The target was enamine deaminase RidA from Bacillales: MKKINPDTLTSIVTSLISQIVVAPVSQLAFISGQVALNEKGELIGEGDYGLQAKQVFTNVKLALEAIATGPENIVQMKIHVVNHKPELVDSIFRAGFEVFGDQWPLTASTFIGVQALGFEEWLVEVDAIVAISH

The starting binder was a nanobody, numbered sequentially along its chain: QVQLVESGGGVVQAGGSLRLSCAASGSGFDLFLVAWYRQAPGNVRRLVAAILAKSGGSNYEDSVRGRFTISRDNAENTVSLQMNSLKPEDTAIYYCNVVYPDLRRNLLSESWGQGTQVTVSS

All structures and outcomes described here were computed, and none was measured.

## Trial 1: positions 58, 99 and 108

The binder received lysine in place of Ser58, alanine in place of Val99 and glycine in place of Leu108. Ser58 had grazed target Phe97 and Gly101, while the other two, in CDR3, had packed against target Ile12. The variant came out far behind the starting design in the prediction, with no reliable placement on the target. Stripping hydrophobic cover from Ile12 may have contributed.

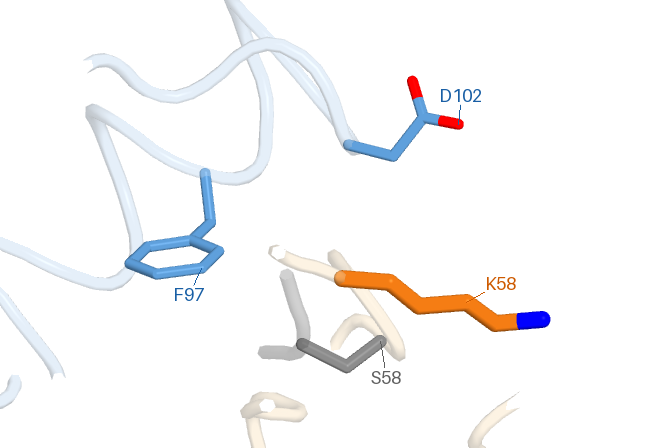
Lysine in place of Ser58 near target Phe97 and Asp102, with the old side chain gray, the new one orange and target residues blue. Here and below, any dashes link polar atoms that lie close in one sampled model; the discussion ignores those that don't recur across predictions.

## Trial 2: positions 56, 57 and 58

CDR2 took tyrosine in place of Gly56, asparagine in place of Gly57 and proline in place of Ser58. Gly56 had lacked a steady partner, and the others had only brushed the target around Phe97. The predicted effect was strongly negative, and the binding mode became uncertain. Losing flexible glycines while adding proline could have distorted the loop.

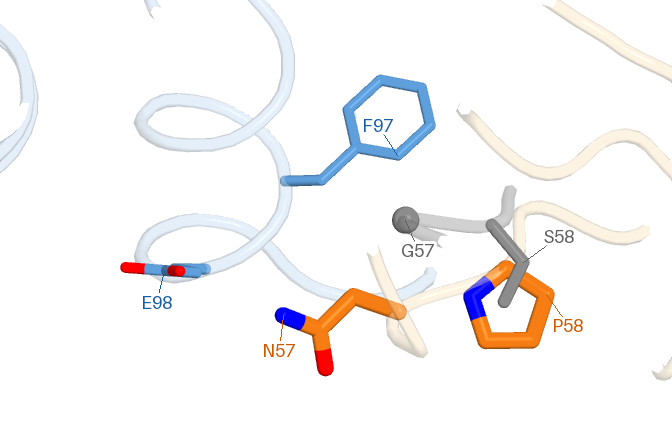
Asparagine in place of Gly57 and proline in place of Ser58, near target Phe97 and Glu98.

## Trial 3: position 50

Valine was tried in place of Ala50, a CDR2 residue that had scarcely reached target Ser15. It came out ahead in the prediction and entered the running best. Val50 packed against target Ser15 and Phe97, while binder Leu52 gained packing, and Ser55 a backbone hydrogen bond, with target Asp90. The branched side chain probably filled space that alanine had left open.

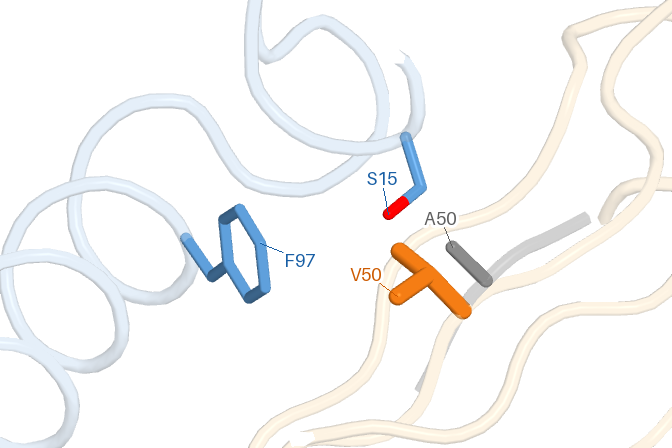
Valine in place of Ala50, beside target Ser15 and Phe97.

## Trial 4: positions 52, 55 and 110

The replacements were threonine in place of Leu52, glutamate in place of Ser55 and tryptophan in place of Glu110. Leu52 had rested on target Asp90, Phe93, Arg94 and Phe97; Ser55 and Glu110 had hydrogen-bonded to target Asp90 and Ser11, respectively. In the prediction, this variant fell far behind the running best. No dependable complex emerged, possibly because threonine covered less of the helix, glutamate repelled Asp90, or tryptophan disrupted the Ser11 bond.

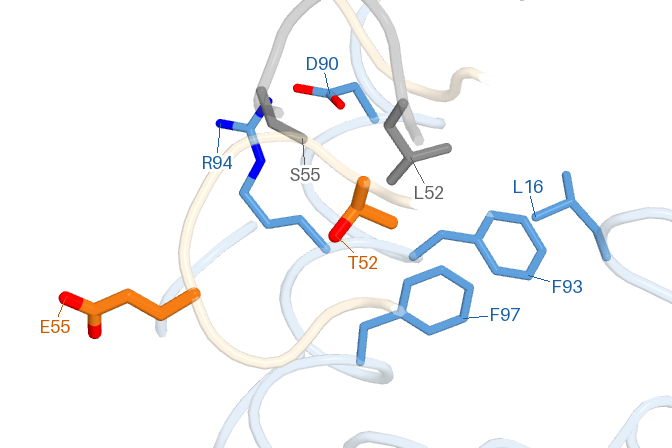
Threonine in place of Leu52 and glutamate in place of Ser55, facing target Asp90, Phe93, Arg94 and Phe97.

## Trial 5: positions 54 and 55

Arginine went in place of Lys54 and histidine in place of Ser55. Both old residues had bonded to target Asp90 through their backbones, and Ser55 also through its hydroxyl. The pair had a large negative predicted effect. Arg54 still lay against Asp90, but those hydrogen bonds vanished, and the His55 backbone bonded to target Arg94 instead. Binder Leu52 also lost contact with Asp90, suggesting that CDR2 had loosened its hold there.

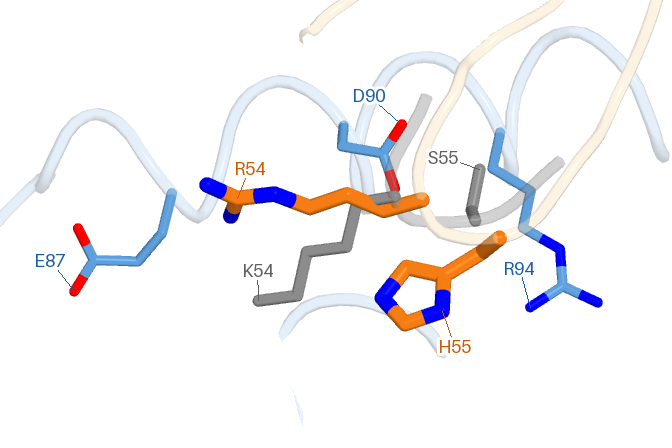
Arginine in place of Lys54 and histidine in place of Ser55, near target Glu87, Asp90 and Arg94.

## Trial 6: positions 50 and 110

This trial put glutamate in place of Val50, which had touched target Ser15 and Phe97, and serine in place of Glu110, which had engaged target Ser11 and Ile12. It came out far behind in the prediction, leaving the new contacts unresolved. Burying a charge beside Phe97 would be costly, and serine may have been too short to reach Ser11.

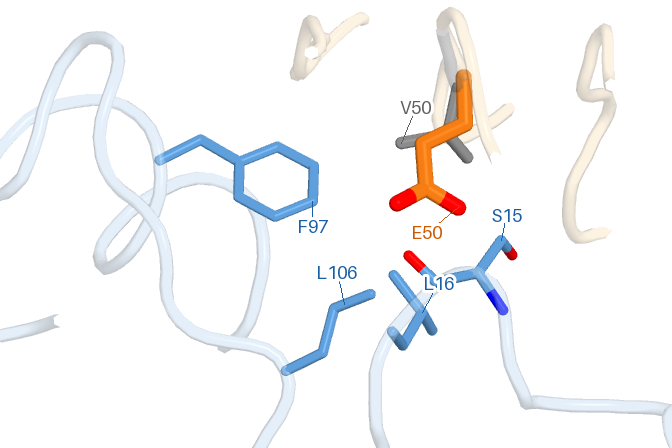
Glutamate in place of Val50, laid onto the earlier design's pose near target Ser15, Leu16, Phe97 and Leu106.

## Trial 7: positions 101 and 107

CDR3 received isoleucine in place of Pro101 and glycine in place of Leu107, neither of which had consistently touched the target. The predicted effect was positive, and both replacements were carried forward. The new residues made no lasting target contact either, so contacts did not explain the gain.

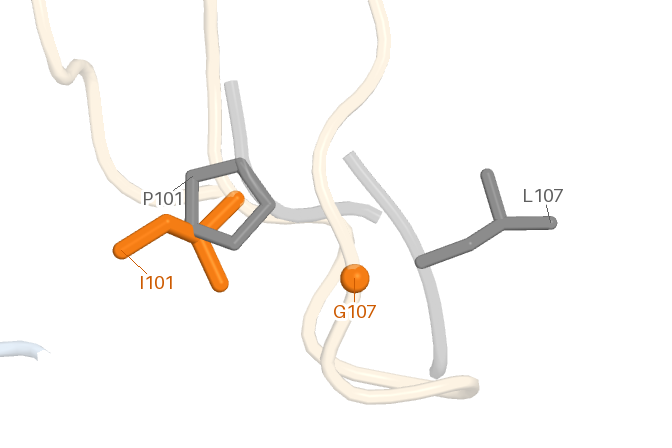
Isoleucine in place of Pro101 and glycine in place of Leu107, with no target residue close enough to draw.

## Trial 8: positions 52, 54 and 57

Tyrosines stood in place of Leu52 and Lys54, and histidine in place of Gly57. Leu52 had covered the target helix from Asp90 to Phe97, with Lys54 bonded to Asp90 and Gly57 skimming Phe97. The prediction put the variant far behind and could not position it reliably. The added rings may have crowded a loop lying close against the helix.

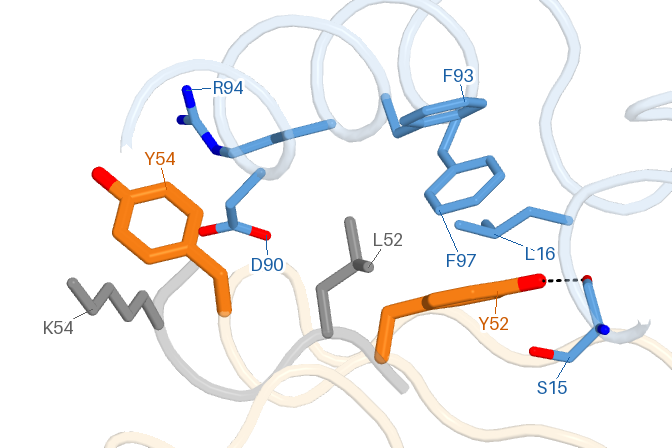
Tyrosines in place of Leu52 and Lys54, near target Asp90, Phe93, Arg94 and Phe97.

## Trial 9: positions 52, 58 and 59

The binder took glutamine in place of Leu52, alanine in place of Ser58 and lysine in place of Asn59. All three had met target Phe97, Ser58 only lightly, and Asn59 had also bonded to the backbone of target Trp104. The predicted effect was sharply negative, with no trustworthy arrangement of the chains. Polar glutamine probably suited the target's phenylalanines poorly, although lysine could also have removed the Trp104 bond.

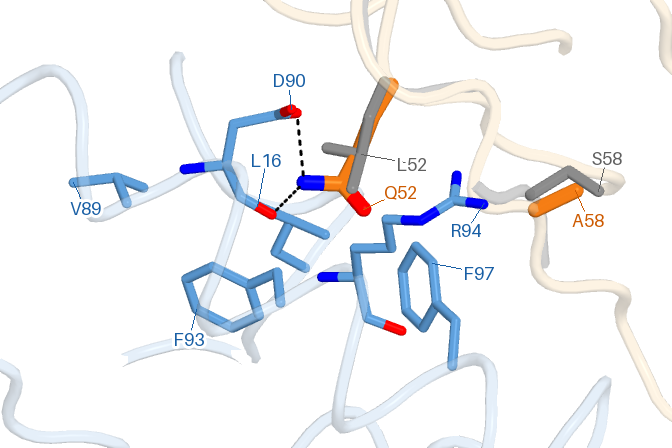
Glutamine in place of Leu52 and alanine in place of Ser58, near target Phe93, Arg94 and Phe97.

## Trial 10: position 55

Tyrosine alone went in place of Ser55, which had hydrogen-bonded to target Asp90 and leaned on target Arg94. It came out far behind in the prediction. Tyr55 kept the backbone bond and packed against target Asp90, Ser91 and Arg94, but the side-chain bond was gone. As with histidine earlier, a ring apparently could not substitute for a short hydroxyl side chain bonded to the carboxylate.

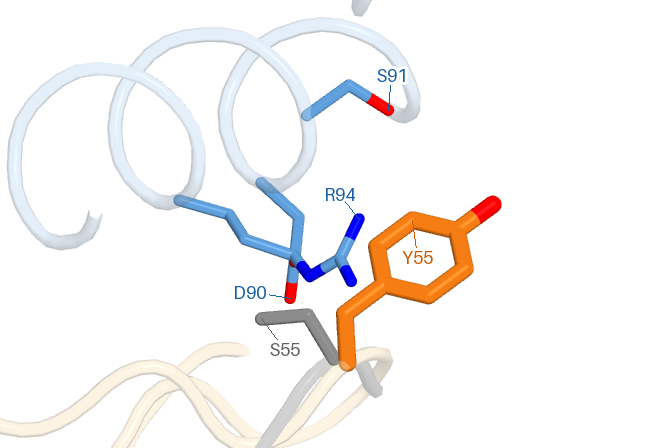
Tyrosine in place of Ser55, beside target Asp90, Ser91 and Arg94.

## Trial 11: position 99

The sole replacement was tyrosine in place of Val99, which had sat against target Ile12. A large negative predicted effect followed, and the interface became ill-defined. The site probably had room for a compact aliphatic group but not a long phenolic one.

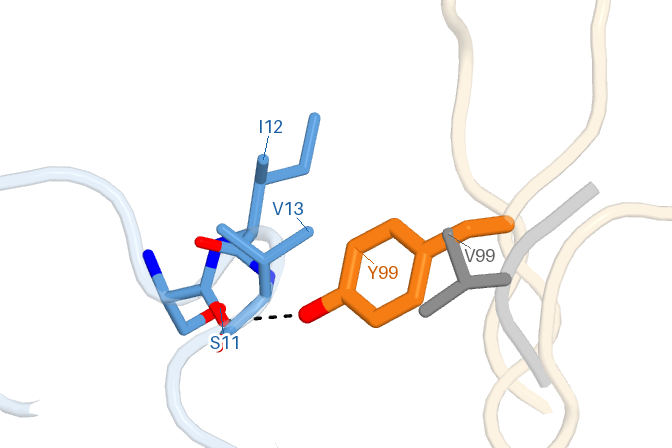
Tyrosine in place of Val99, near target Ser11, Ile12 and Val13.

## Trial 12: position 50

Alanine returned in place of Val50, which in the running best had packed against target Ser15. The reversion came out far behind in the prediction. Ala50 made only glancing contact with Ser15, supporting the inference that valine filled a gap.

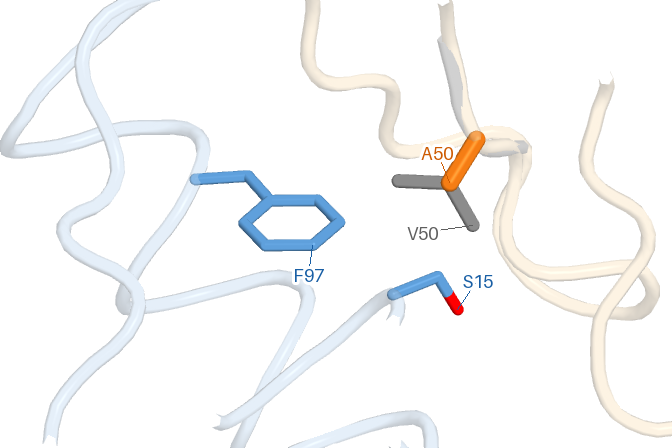
Alanine in place of Val50, beside target Ser15 and Phe97.

## Trial 13: positions 50 and 106

Alanine in place of Val50, the neighbor of target Ser15, was combined with glycine in place of Asn106, which had no steady target partner. The predicted effect was strongly negative. Ala50 hardly reached Ser15, and binder Tyr37 lost its bond to that residue's backbone. Given the previous trial, losing valine could have sufficed.

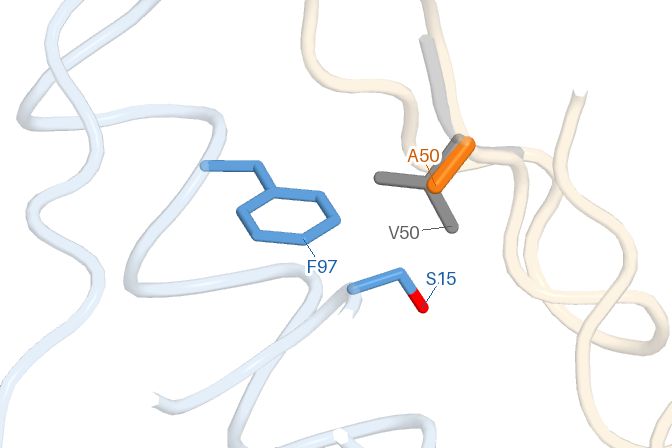
Alanine in place of Val50, shown with target Ser15 and Phe97.

## Trial 14: positions 52 and 55

Lysines were introduced in place of Leu52, which had lain across target Phe93 and Phe97, and Ser55, which had bonded to target Asp90. The variant landed far behind in the prediction, without a settled binding geometry. Although lysine might pair with Asp90, positive charges probably fitted badly beside the aromatic rings and target Arg94.

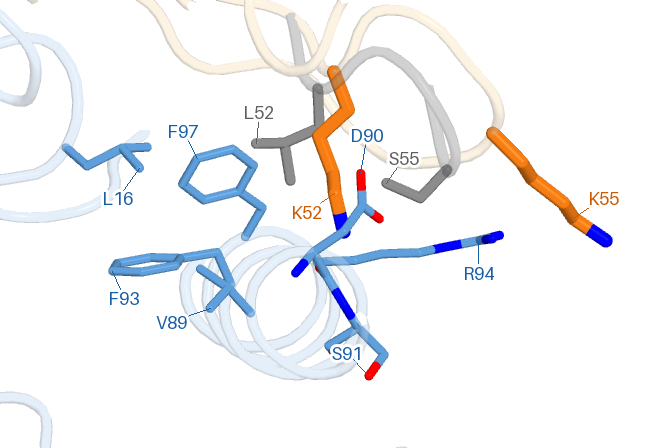
Lysines in place of Leu52 and Ser55, laid onto the earlier design's pose near target Asp90, Phe93, Arg94 and Phe97.

## Trial 15: position 29

CDR1 received leucine in place of Phe29, which had made no persistent target contact. The predicted effect was negative. Leu29 likewise stayed off the target, while binder Leu108 gained packing against target Ile12. These contacts did not account for the decline; phenylalanine may have supported the loop's own fold.

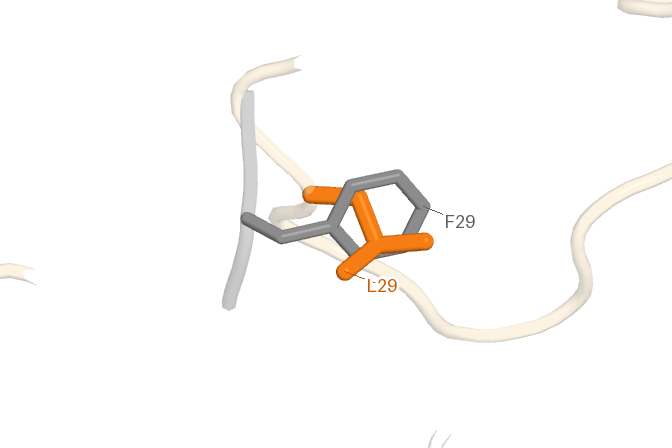
Leucine in place of Phe29, with no target residue near enough to show.

## Trial 16: positions 30, 58 and 59

This trial combined glutamate in place of Asp30, threonine in place of Ser58 and tyrosine in place of Asn59. Asp30 had lacked a steady partner, Ser58 had brushed target Phe97, and Asn59 had contacted target Phe97 and Trp104. The combination came out ahead in the prediction and became the running best.

Tyr59 spread across target Phe97, Asp102, Gln103 and Trp104, bonding to the target backbone at Ser15 rather than Trp104. Binder Tyr60 gained a backbone-to-backbone bond with target Asp102. In exchange, binder Tyr37 lost its bonds to target Thr14 and Ser15, and binder Val50 its packing on Ser15. Thr58 touched the target only lightly and Glu30 had no steady contact, so tyrosine's reach was a plausible cause, though it was not tested alone.

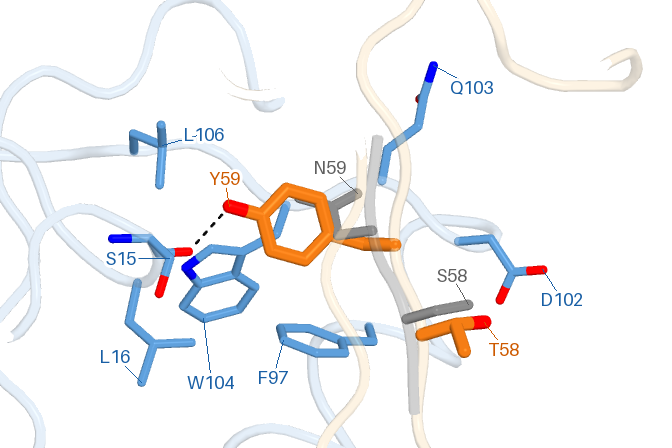
Tyrosine in place of Asn59 and threonine in place of Ser58, near target Ser15, Phe97, Asp102, Gln103 and Trp104.

## Trial 17: positions 33, 57 and 109

The replacements were tyrosine in place of Leu33, histidine in place of Gly57 and threonine in place of Ser109. Leu33 had pressed against target Leu16, Gly57 had grazed target Arg94 and Phe97, and Ser109 had skimmed target Ile12. Their predicted effect was heavily negative, and no credible interface was obtained. Extra bulk at binder position 33 or 57 may have prevented close approach.

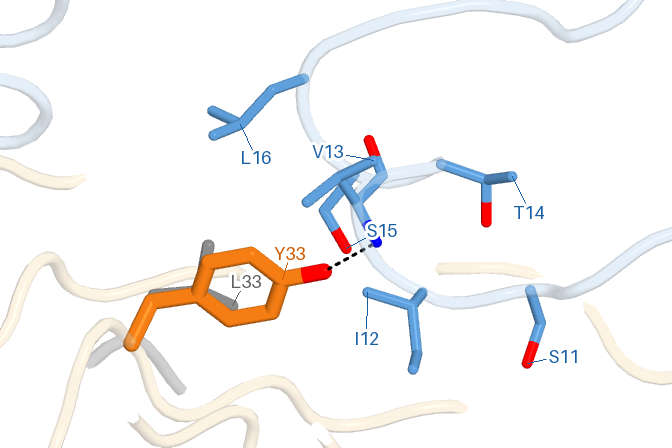
Tyrosine in place of Leu33, beside the target loop from Ser11 to Leu16.

## Trial 18: positions 50, 53 and 59

The binder took alanine in place of Val50, valine in place of Ala53 and asparagine in place of Tyr59. Val50 and Ala53 had lightly touched target Ser15 and Asp90, respectively, while Tyr59 had bridged target Ser15, Phe97 and the Asp102 loop. The variant came out far behind in the prediction. Asn59 recovered its Trp104 backbone bond but lacked tyrosine's contacts with Ser15, Asp102 and Gln103. Renewed target bonds from binder Tyr37 and Arg65 apparently did not compensate, although the other replacements may also have contributed.

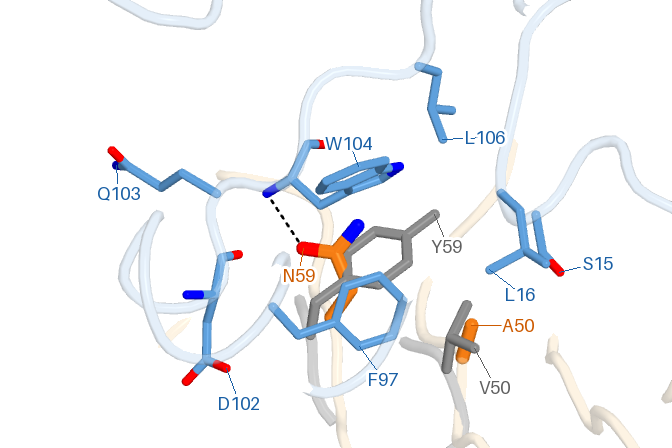
Asparagine in place of Tyr59 and alanine in place of Val50, near target Ser15, Phe97, Asp102, Gln103 and Trp104.

## The overall best and what the predictions favored

The design from trial 16 was the overall best, far ahead of the start in the prediction and with a confidently modelled interface. It carried the replacements Glu30, Val50, Thr58, Tyr59, Ile101 and Gly107.

Its sequence was: QVQLVESGGGVVQAGGSLRLSCAASGSGFELFLVAWYRQAPGNVRRLVAVILAKSGGTYYEDSVRGRFTISRDNAENTVSLQMNSLKPEDTAIYYCNVVYIDLRRNGLSESWGQGTQVTVSS

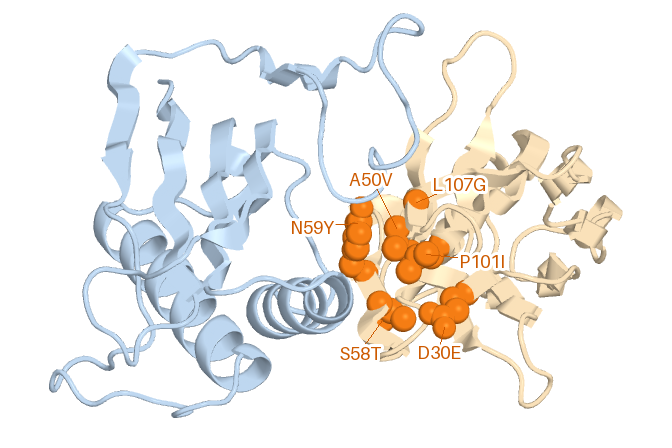
The whole final complex, with the target pale blue, the binder pale orange and side chains that differ from the start as orange spheres.

The predictions favored a CDR2 fitted closely to the target helix from Asp90 to Phe97. On the binder, this meant hydrophobic Leu52 against the phenylalanines, the Lys54 backbone and small Ser55 bonded to Asp90, and valine rather than alanine at position 50. Aromatic Tyr59 probably helped by linking the helix to neighboring target loops. Binder Phe32 and Leu33 covered target Leu16, Glu110 bonded to target Ser11, and framework Tyr60, Asp62 and Arg65 engaged target Asp102 and Gln103.

Among single replacements, the predictions disfavored tyrosine at binder position 55 or 99, alanine at 50 and, less strongly, leucine at 29. Combined replacements suggested, less certainly, avoiding charge at 50, polar or charged groups at 52, and bulky or rigid residues at 56 to 58.